Biochemist: Which surface does this nanobody cover on its target, a DUF6916 domain-containing protein from an unclassified Sphingomonas?

The target is: MTEAHTVETFLPLVGTDFVVRGDGLEDVLRLESADPITRAPPEGHRAPFSLTFLGTRTDYMVANLIEITHPAMEPFPISLSAIGRTPQGAFRYEALYN

The starting binder is: QVKLQESGGGLVQPGESLTLSCAVSVRLSSLAGAGWYRQAPGKQREMVASIIDGGLIMYLDSVKGRFTVSRDNTKNTVKLQMNSLKPEDTAIYYCNAFKYEGGKANSYWGQGTQVTVSS

Modelled complex:
């Protein structure tokens, strides 16, 4: 496993592009936001947060569990859920870190 | 309000070094993170180096081993040591900081300092 990620890991990367690859296909996902969830976590547990990504392709929906890369991070697995489409037909995704 | 002021930019030859400094108007310990971004003409702004609360340091791959970000809590400054500079490092360099205010992380930016590496 990679090191534990927090909302602060992603805050400096808002507005930058990540790449996901699977089954010979790829998409570019722009990190739109990294949002803390304001409930206090149990002691010793990471504070919960969510990430919102905007994809580029209209013909490919990213798999739920996929490896994601960024030029400032080591590659890591992420669980993505499609939460909508843009008017141009690209997918918006959420990663929830409870 | 957090005010950020960059200094230390200039014109250098390839292979030379520069140190950028960012004066911060609040205690660095009150920030969720601080770092350096750059933007070359016609390109998107990119994260160069960040120091995040808890001590995590992140670098853009293309600057790893050449650039070092650090902070001096006594002087309320964030520094970027840039060694082995290349023409591709030419950009306006911006200092940035994040601060939690009312449970939300707000971002603050300096006005930038030009770094030019001549070919």
């Amino acid at each position: 496993m990679t090191e534990a990620h927090t909302v602060e890991t992603f805050l400096p990367l808002v507005g930058t592009d990540f790449v996901v690859r699977g089954d010979g296909l790829e998409d570019v996902l722009r990190l739109e936001s990294a949002d803390p969830i304001t409930r206090a976590p149990p002691e010793g547990h990471r504070a919960p947060f969510s990430l919102t990504f905007l994809g580029t392709r209209t013909d490919y929906m990213v798999a739920n569990l996929i490896e994601i890369t960024h030029p400032a991070m080591e590659p890591f697995p992420i669980s993505l859920s499609a939460i909508g489409r843009t008017p141009q037909g690209a997918f918006r995704y959420e990663a929830l870190y409870n | 309000q957090v005010k950020l002021q960059e200094s230390g930019g200039g014109l250098v030859q390839p292979g030379e070094s520069l140190t950028l400094s960012c004066a911060v108007s609040v205690r660095l310990s009150s920030l969720a993170g601080a770092g350096w971004y750059r933007q070359a003409p016609g390109k998107q702004r990119e994260m160069v180096a960040s120091i995040i609360d808890g001590g995590l340091i992140m670098y853009l791959d293309s600057v790893k081993g050449r650039f070092t970000v650090s902070r001096d809590n006594t002087k309320n400054t964030v520094k970027l040591q840039m060694n082995s500079l290349k023409p591709e490092d030419t950009a306006i360099y911006y200092c940035n900081a994040f601060k939690y205010e009312g449970g939300k992380a707000n971002s603050y930016w300096g006005q930038g300092t030009q770094v030019t590496v001549s070919s």

Structural biologist: Mainly a helical patch near the N-terminus, formed by target E8, T9, L11, P12 and L13. Binder Y37 hydrogen-bonds to the backbone of that proline, while binder L60 and D61 meet a target loop at P71. Numbering is sequential along each chain and follows no antibody scheme. All structures and outcomes here are predicted rather than measured.

Biochemist: The first step pairs F98W with Y100I. What happens?

Structural biologist: In the binder's CDR3, F98 rests on target L11 and P12, while Y100 hydrogen-bonds to target E8 and lies against P36. The pair ranks lower than the start, which remains the current lead. No reliable pose emerges. Isoleucine cannot make tyrosine's hydrogen bond, which may matter, but the two effects cannot be separated here.

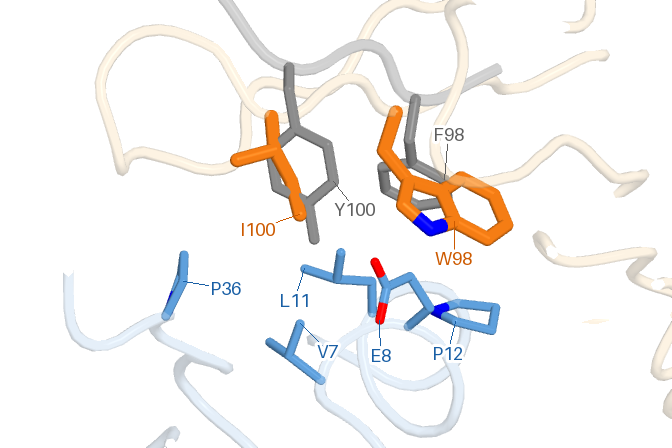
Binder Y100I and F98W near target V7, E8, L11, P12 and P36, with old side chains gray, new ones orange and target residues blue. Throughout, dashed lines are the polar contacts of just the one model drawn; the description keeps to bonds found in a majority of the models.

Biochemist: What about F98T alone?

Structural biologist: This removes the ring covering target L11 and P12, and predicted binding is greatly reduced. The binder cannot be placed with confidence. Threonine is probably too small to cover that nonpolar surface.

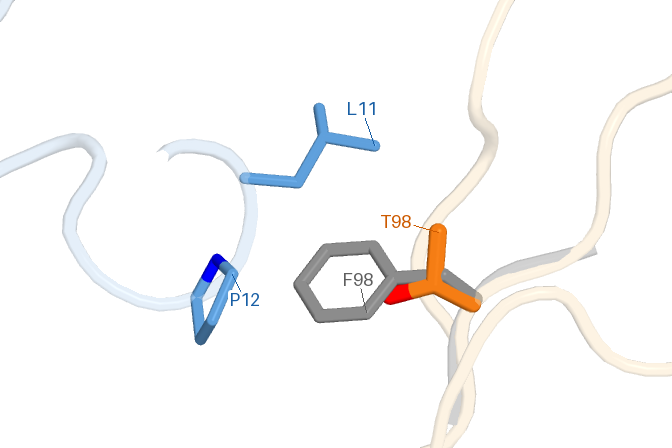
Binder F98T, laid onto the earlier design's pose, beside target L11 and P12.

Biochemist: And S50L, in CDR2?

Structural biologist: S50 sits against target P12. Leucine ranks far lower, with no dependable pose. I suspect there is too little room beside the proline for a bulky side chain.

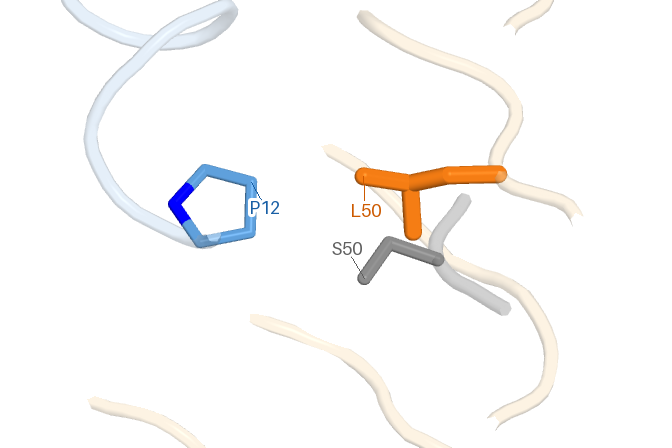
Binder S50L beside target P12.

Biochemist: How does D53S fare?

Structural biologist: D53, also in CDR2, has no consistent target partner. The replacement is computed to be favorable and enters the current lead. Serine grazes target E8, and binder Q44 gains a hydrogen bond to target R30. Removing a negative charge near the glutamate may ease repulsion.

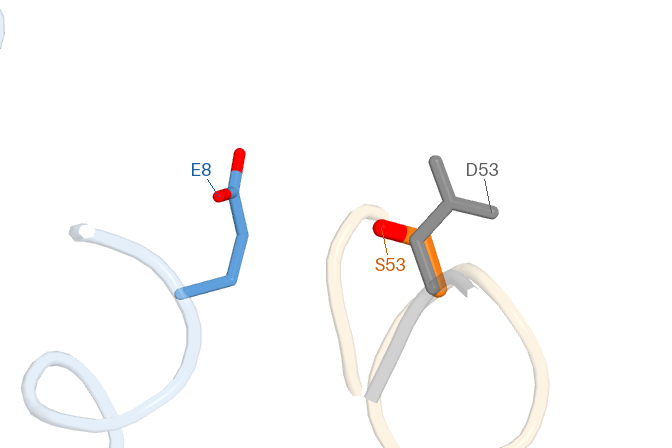
Binder D53S near target E8.

Biochemist: What do L56H and Y100L do together?

Structural biologist: L56 in CDR2 brushes target T9, and Y100 lies against target E8 and hydrogen-bonds to it. The combination is predicted to be damaging. H56 just reaches target E3, L100 only skims target V7, E8, L11 and P36, and binder L60 loses its contact with target P71. Losing the tyrosine is a plausible cause, though this step does not isolate it.

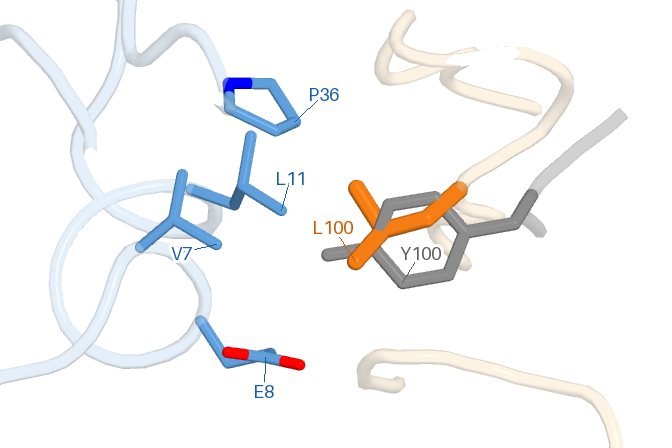
Binder Y100L among target V7, E8, L11 and P36.

Biochemist: And L56Y with Y59L?

Structural biologist: Both CDR2 residues make marginal contacts, L56 with target T9 and Y59 with target P71 and A72. Predicted binding is essentially unchanged, so neither replacement is kept. Y56 settles against target E3, while L59 retains the faint loop contacts. Either both matter little or their effects cancel.

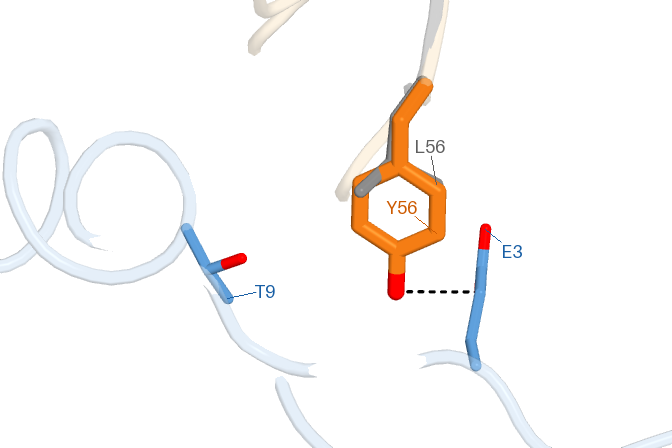
Binder L56Y near target E3 and T9.

Biochemist: What comes of S50I?

Structural biologist: This replaces the serine against target P12, and it is computed to be strongly unfavorable. Isoleucine still meets the proline and binder Y100 gains contact with target L11, but binder L60 comes away from target P71. Extra bulk may shift the binder, which would fit the leucine result too.

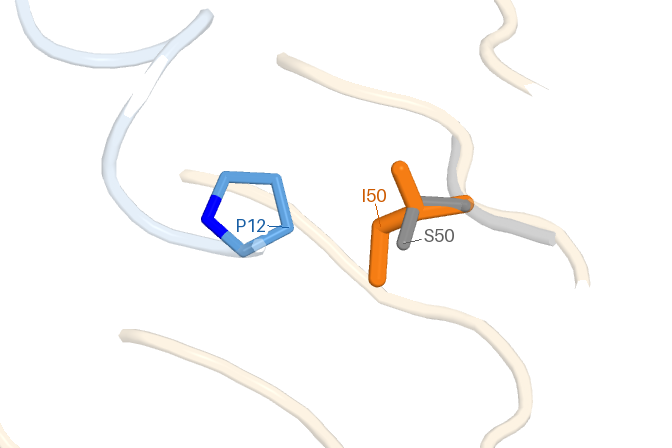
Binder S50I beside target P12.

Biochemist: What about I52R?

Structural biologist: I52 in CDR2 leans on target E8 and P12. Arginine ranks far lower, and its pose is uncertain. Although it could in principle pair with glutamate, a long, charged side chain probably fits poorly against the proline ring.

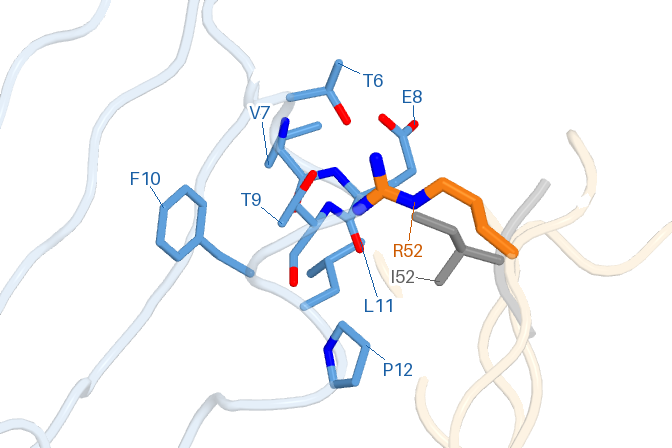
Binder I52R, laid onto the earlier design's pose, with target residues T6 through P12.

Biochemist: How does F98Q compare with the current lead?

Structural biologist: It gives up the ring on target L11 and P12, and predicted binding is reduced. Glutamine lies against target L11 and hydrogen-bonds to its backbone, but that apparently cannot make up for a broad aromatic face.

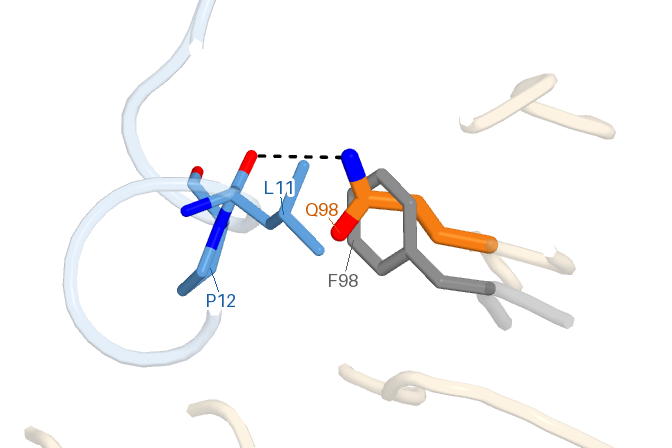
Binder F98Q beside target L11 and P12.

Biochemist: The next step combines G33A and G103Y. What follows?

Structural biologist: G33 in CDR1 has no stable contact, and G103 in CDR3 grazes target P36. The pair is predicted to be advantageous, and both join the current lead. A33 lightly touches target P12, and Y103 rests on target T38. Either could help by adding surface or by restraining a loop that glycine leaves flexible, so neither gets sole credit.

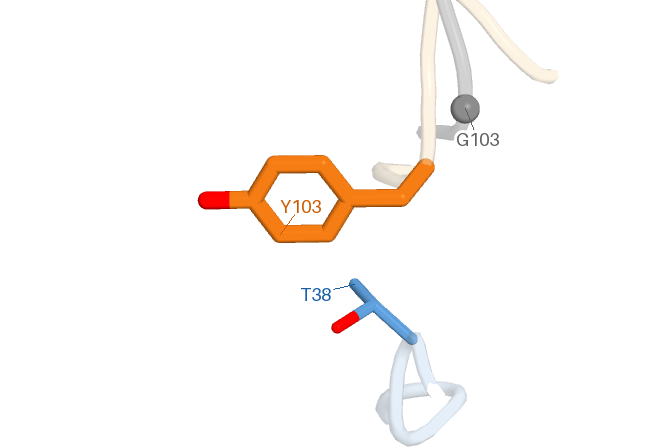
Binder G103Y beside target T38.

Biochemist: And F98W by itself?

Structural biologist: F98 still covers target L11 and P12. Tryptophan ranks higher and is carried forward. It lies against target L11 and V14 and hydrogen-bonds to the L11 backbone. Indole seems to combine an aromatic face like phenylalanine's with a hydrogen-bond donor like glutamine's. That casts suspicion on Y100I in the first step, although the surrounding sequence now differs.

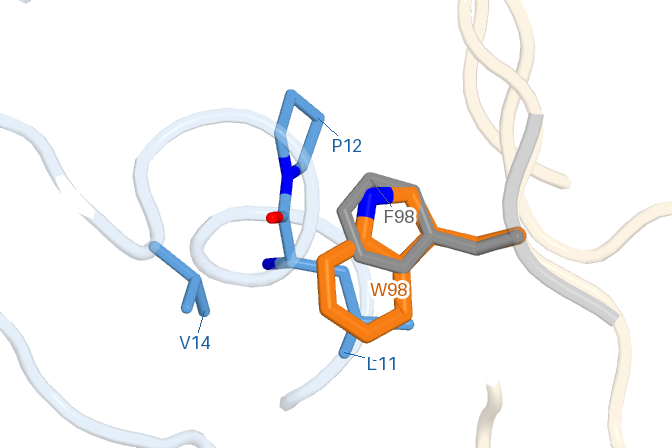
Binder F98W with target L11, P12 and V14.

Biochemist: What does I52G do?

Structural biologist: It removes the side chain resting on target E8 and P12, and is computed to be unfavorable. Glycine makes no lasting contact. Binder L56 now leans on target T9, but binder Y37 stops packing against target P12, and the hydrogen bonds from binder W98 and Y100 to target L11 and E8 disappear. Isoleucine may therefore help seat its neighbors.

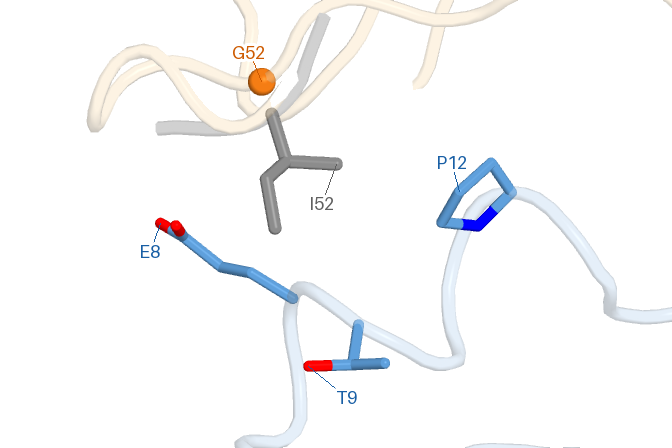
Binder I52G near target E8, T9 and P12.

Biochemist: And I52L?

Structural biologist: Here the isoleucine on target E8 and P12 becomes its isomer. That is predicted to be tolerated, with no gain, so I52 stays. Leucine keeps both contacts, suggesting that size and nonpolar character matter more than branching.

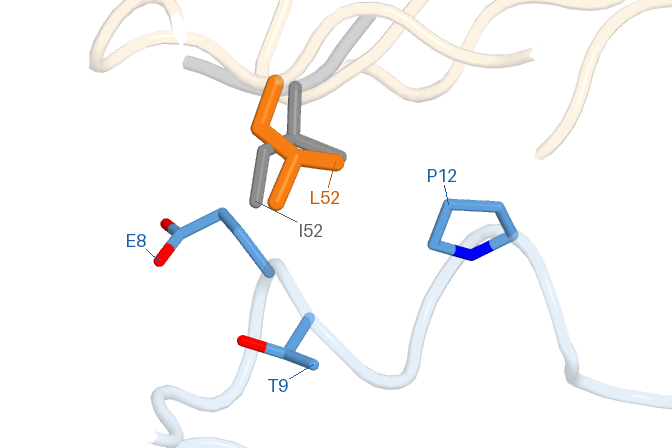
Binder I52L near target E8, T9 and P12.

Biochemist: What about A34M?

Structural biologist: Binder A34, in CDR1, has no regular contact with the target. Predicted binding is about the same, and alanine is retained. Methionine finds no target partner either, which probably explains the indifference.

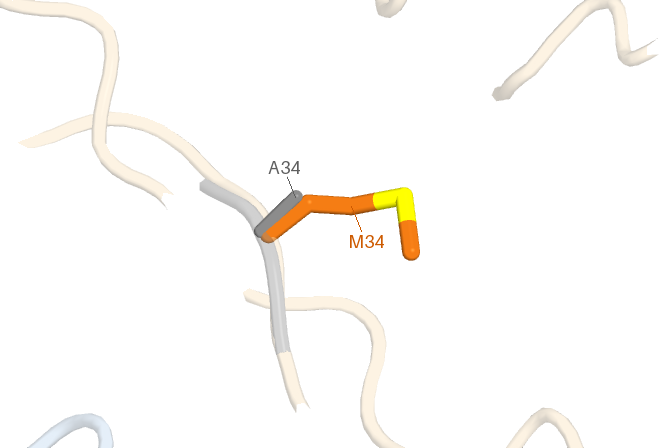
Binder A34M, with no target residue close enough to be drawn.

Biochemist: How does M58L turn out?

Structural biologist: M58 in CDR2 spans target T9 and L13. The variant ranks about level with the current lead and is not adopted. Leucine keeps only the contact with target L13, so that nonpolar pairing may be the more useful one.

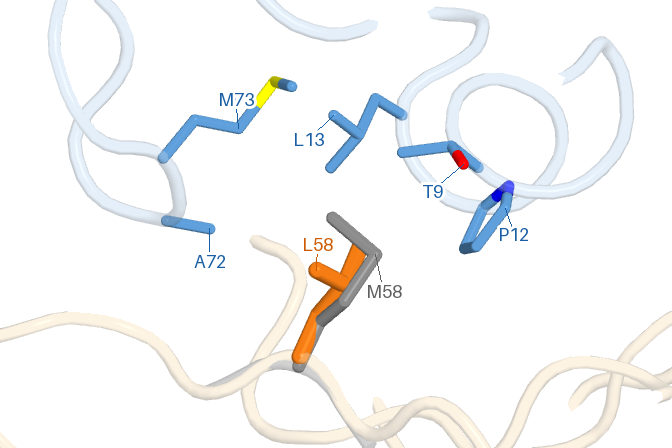
Binder M58L with target T9, P12, L13, A72 and M73.

Biochemist: And Y59W, next door?

Structural biologist: Y59 only brushes target P71 and A72. Tryptophan is predicted to be damaging. It brushes the same residues, so the contacts do not explain the result.

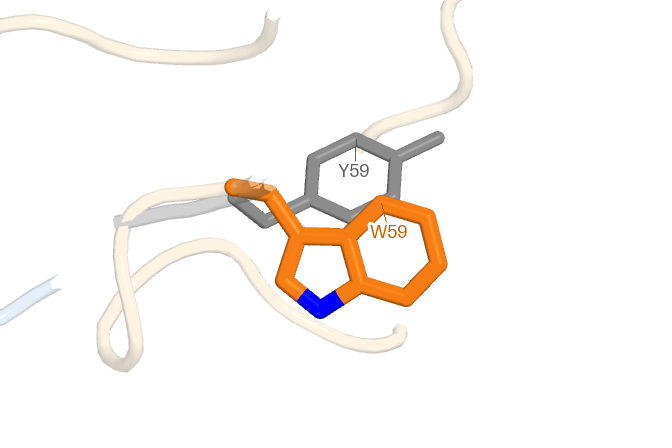
Binder Y59W, with no target residue near enough to be drawn.

Biochemist: What happens with A105Y?

Structural biologist: A105 in CDR3 sits against target L11. Predicted binding is practically unchanged, so the current lead stands. Tyrosine contacts target V7, L11 and P36 and hydrogen-bonds to E8, but binder Y100 loses its own bond to that glutamate. The new interaction seems to substitute for an existing one.

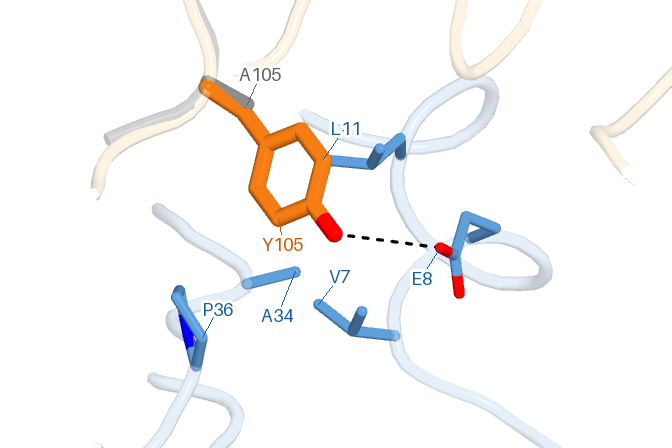
Binder A105Y among target residues V7, E8, L11, A34 and P36.

Biochemist: And L56K?

Structural biologist: In the current lead, L56 just reaches target E3. Predicted binding is improved, and lysine is kept. It only skims target E3 and A4, so packing is an unlikely explanation. Attraction to the nearby glutamate is plausible, though no salt bridge is established.

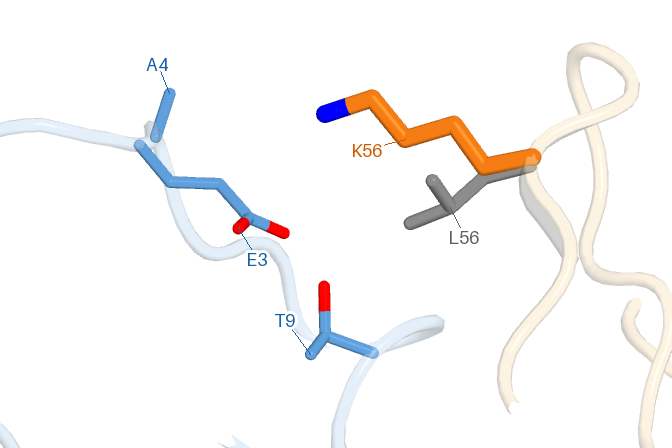
Binder L56K near target E3, A4 and T9.

Biochemist: Which design is best overall?

Structural biologist: The one carrying G33A, D53S, L56K, F98W and G103Y. It ranks far higher than the start, and its interface is predicted with confidence.

Its sequence is: QVKLQESGGGLVQPGESLTLSCAVSVRLSSLAAAGWYRQAPGKQREMVASIISGGKIMYLDSVKGRFTVSRDNTKNTVKLQMNSLKPEDTAIYYCNAWKYEGYKANSYWGQGTQVTVSS

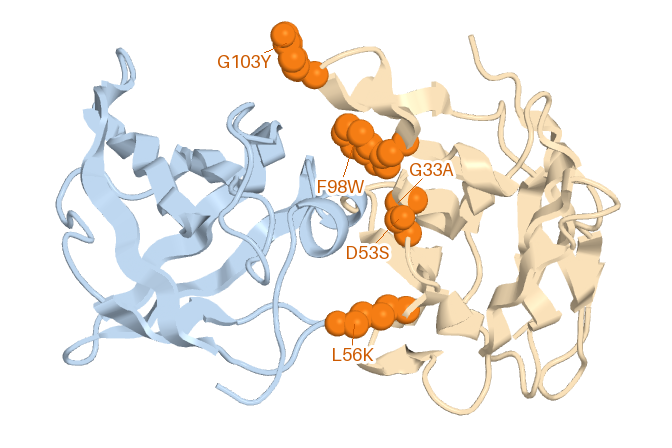
The whole final complex, with the target pale blue, the binder pale orange and side chains that differ from the start as orange spheres.

Biochemist: So what does this target want from a binder?

Structural biologist: The predictions favor a close fit around target L11 and P12. On the binder, that means a small residue such as serine at 50, a medium aliphatic one at 52, and an aromatic at 98, preferably tryptophan with its bond to the target backbone. Tyrosine at 100 supplies a hydrogen bond to target E8 and looks worth keeping, although it is only ever replaced alongside another residue.

Binder Y37, M47, L60 and D61 provide framework contacts with target P12, L13 and P71, but no step tests them. Methionine or leucine at binder position 58 covers target L13. Binder A33 and Y103, favored as a pair, rest on target P12 and T38 in the final model. Near target E8 and E3, the preference for binder S53 and K56 suggests that a less negative surface suits this acidic stretch.

The predictions argue against bulky aliphatic residues at binder position 50, arginine or glycine at 52, tryptophan at 59, and smaller polar residues at 98. Added contact alone is no guarantee of better predicted binding, particularly when it displaces an interaction the binder already makes.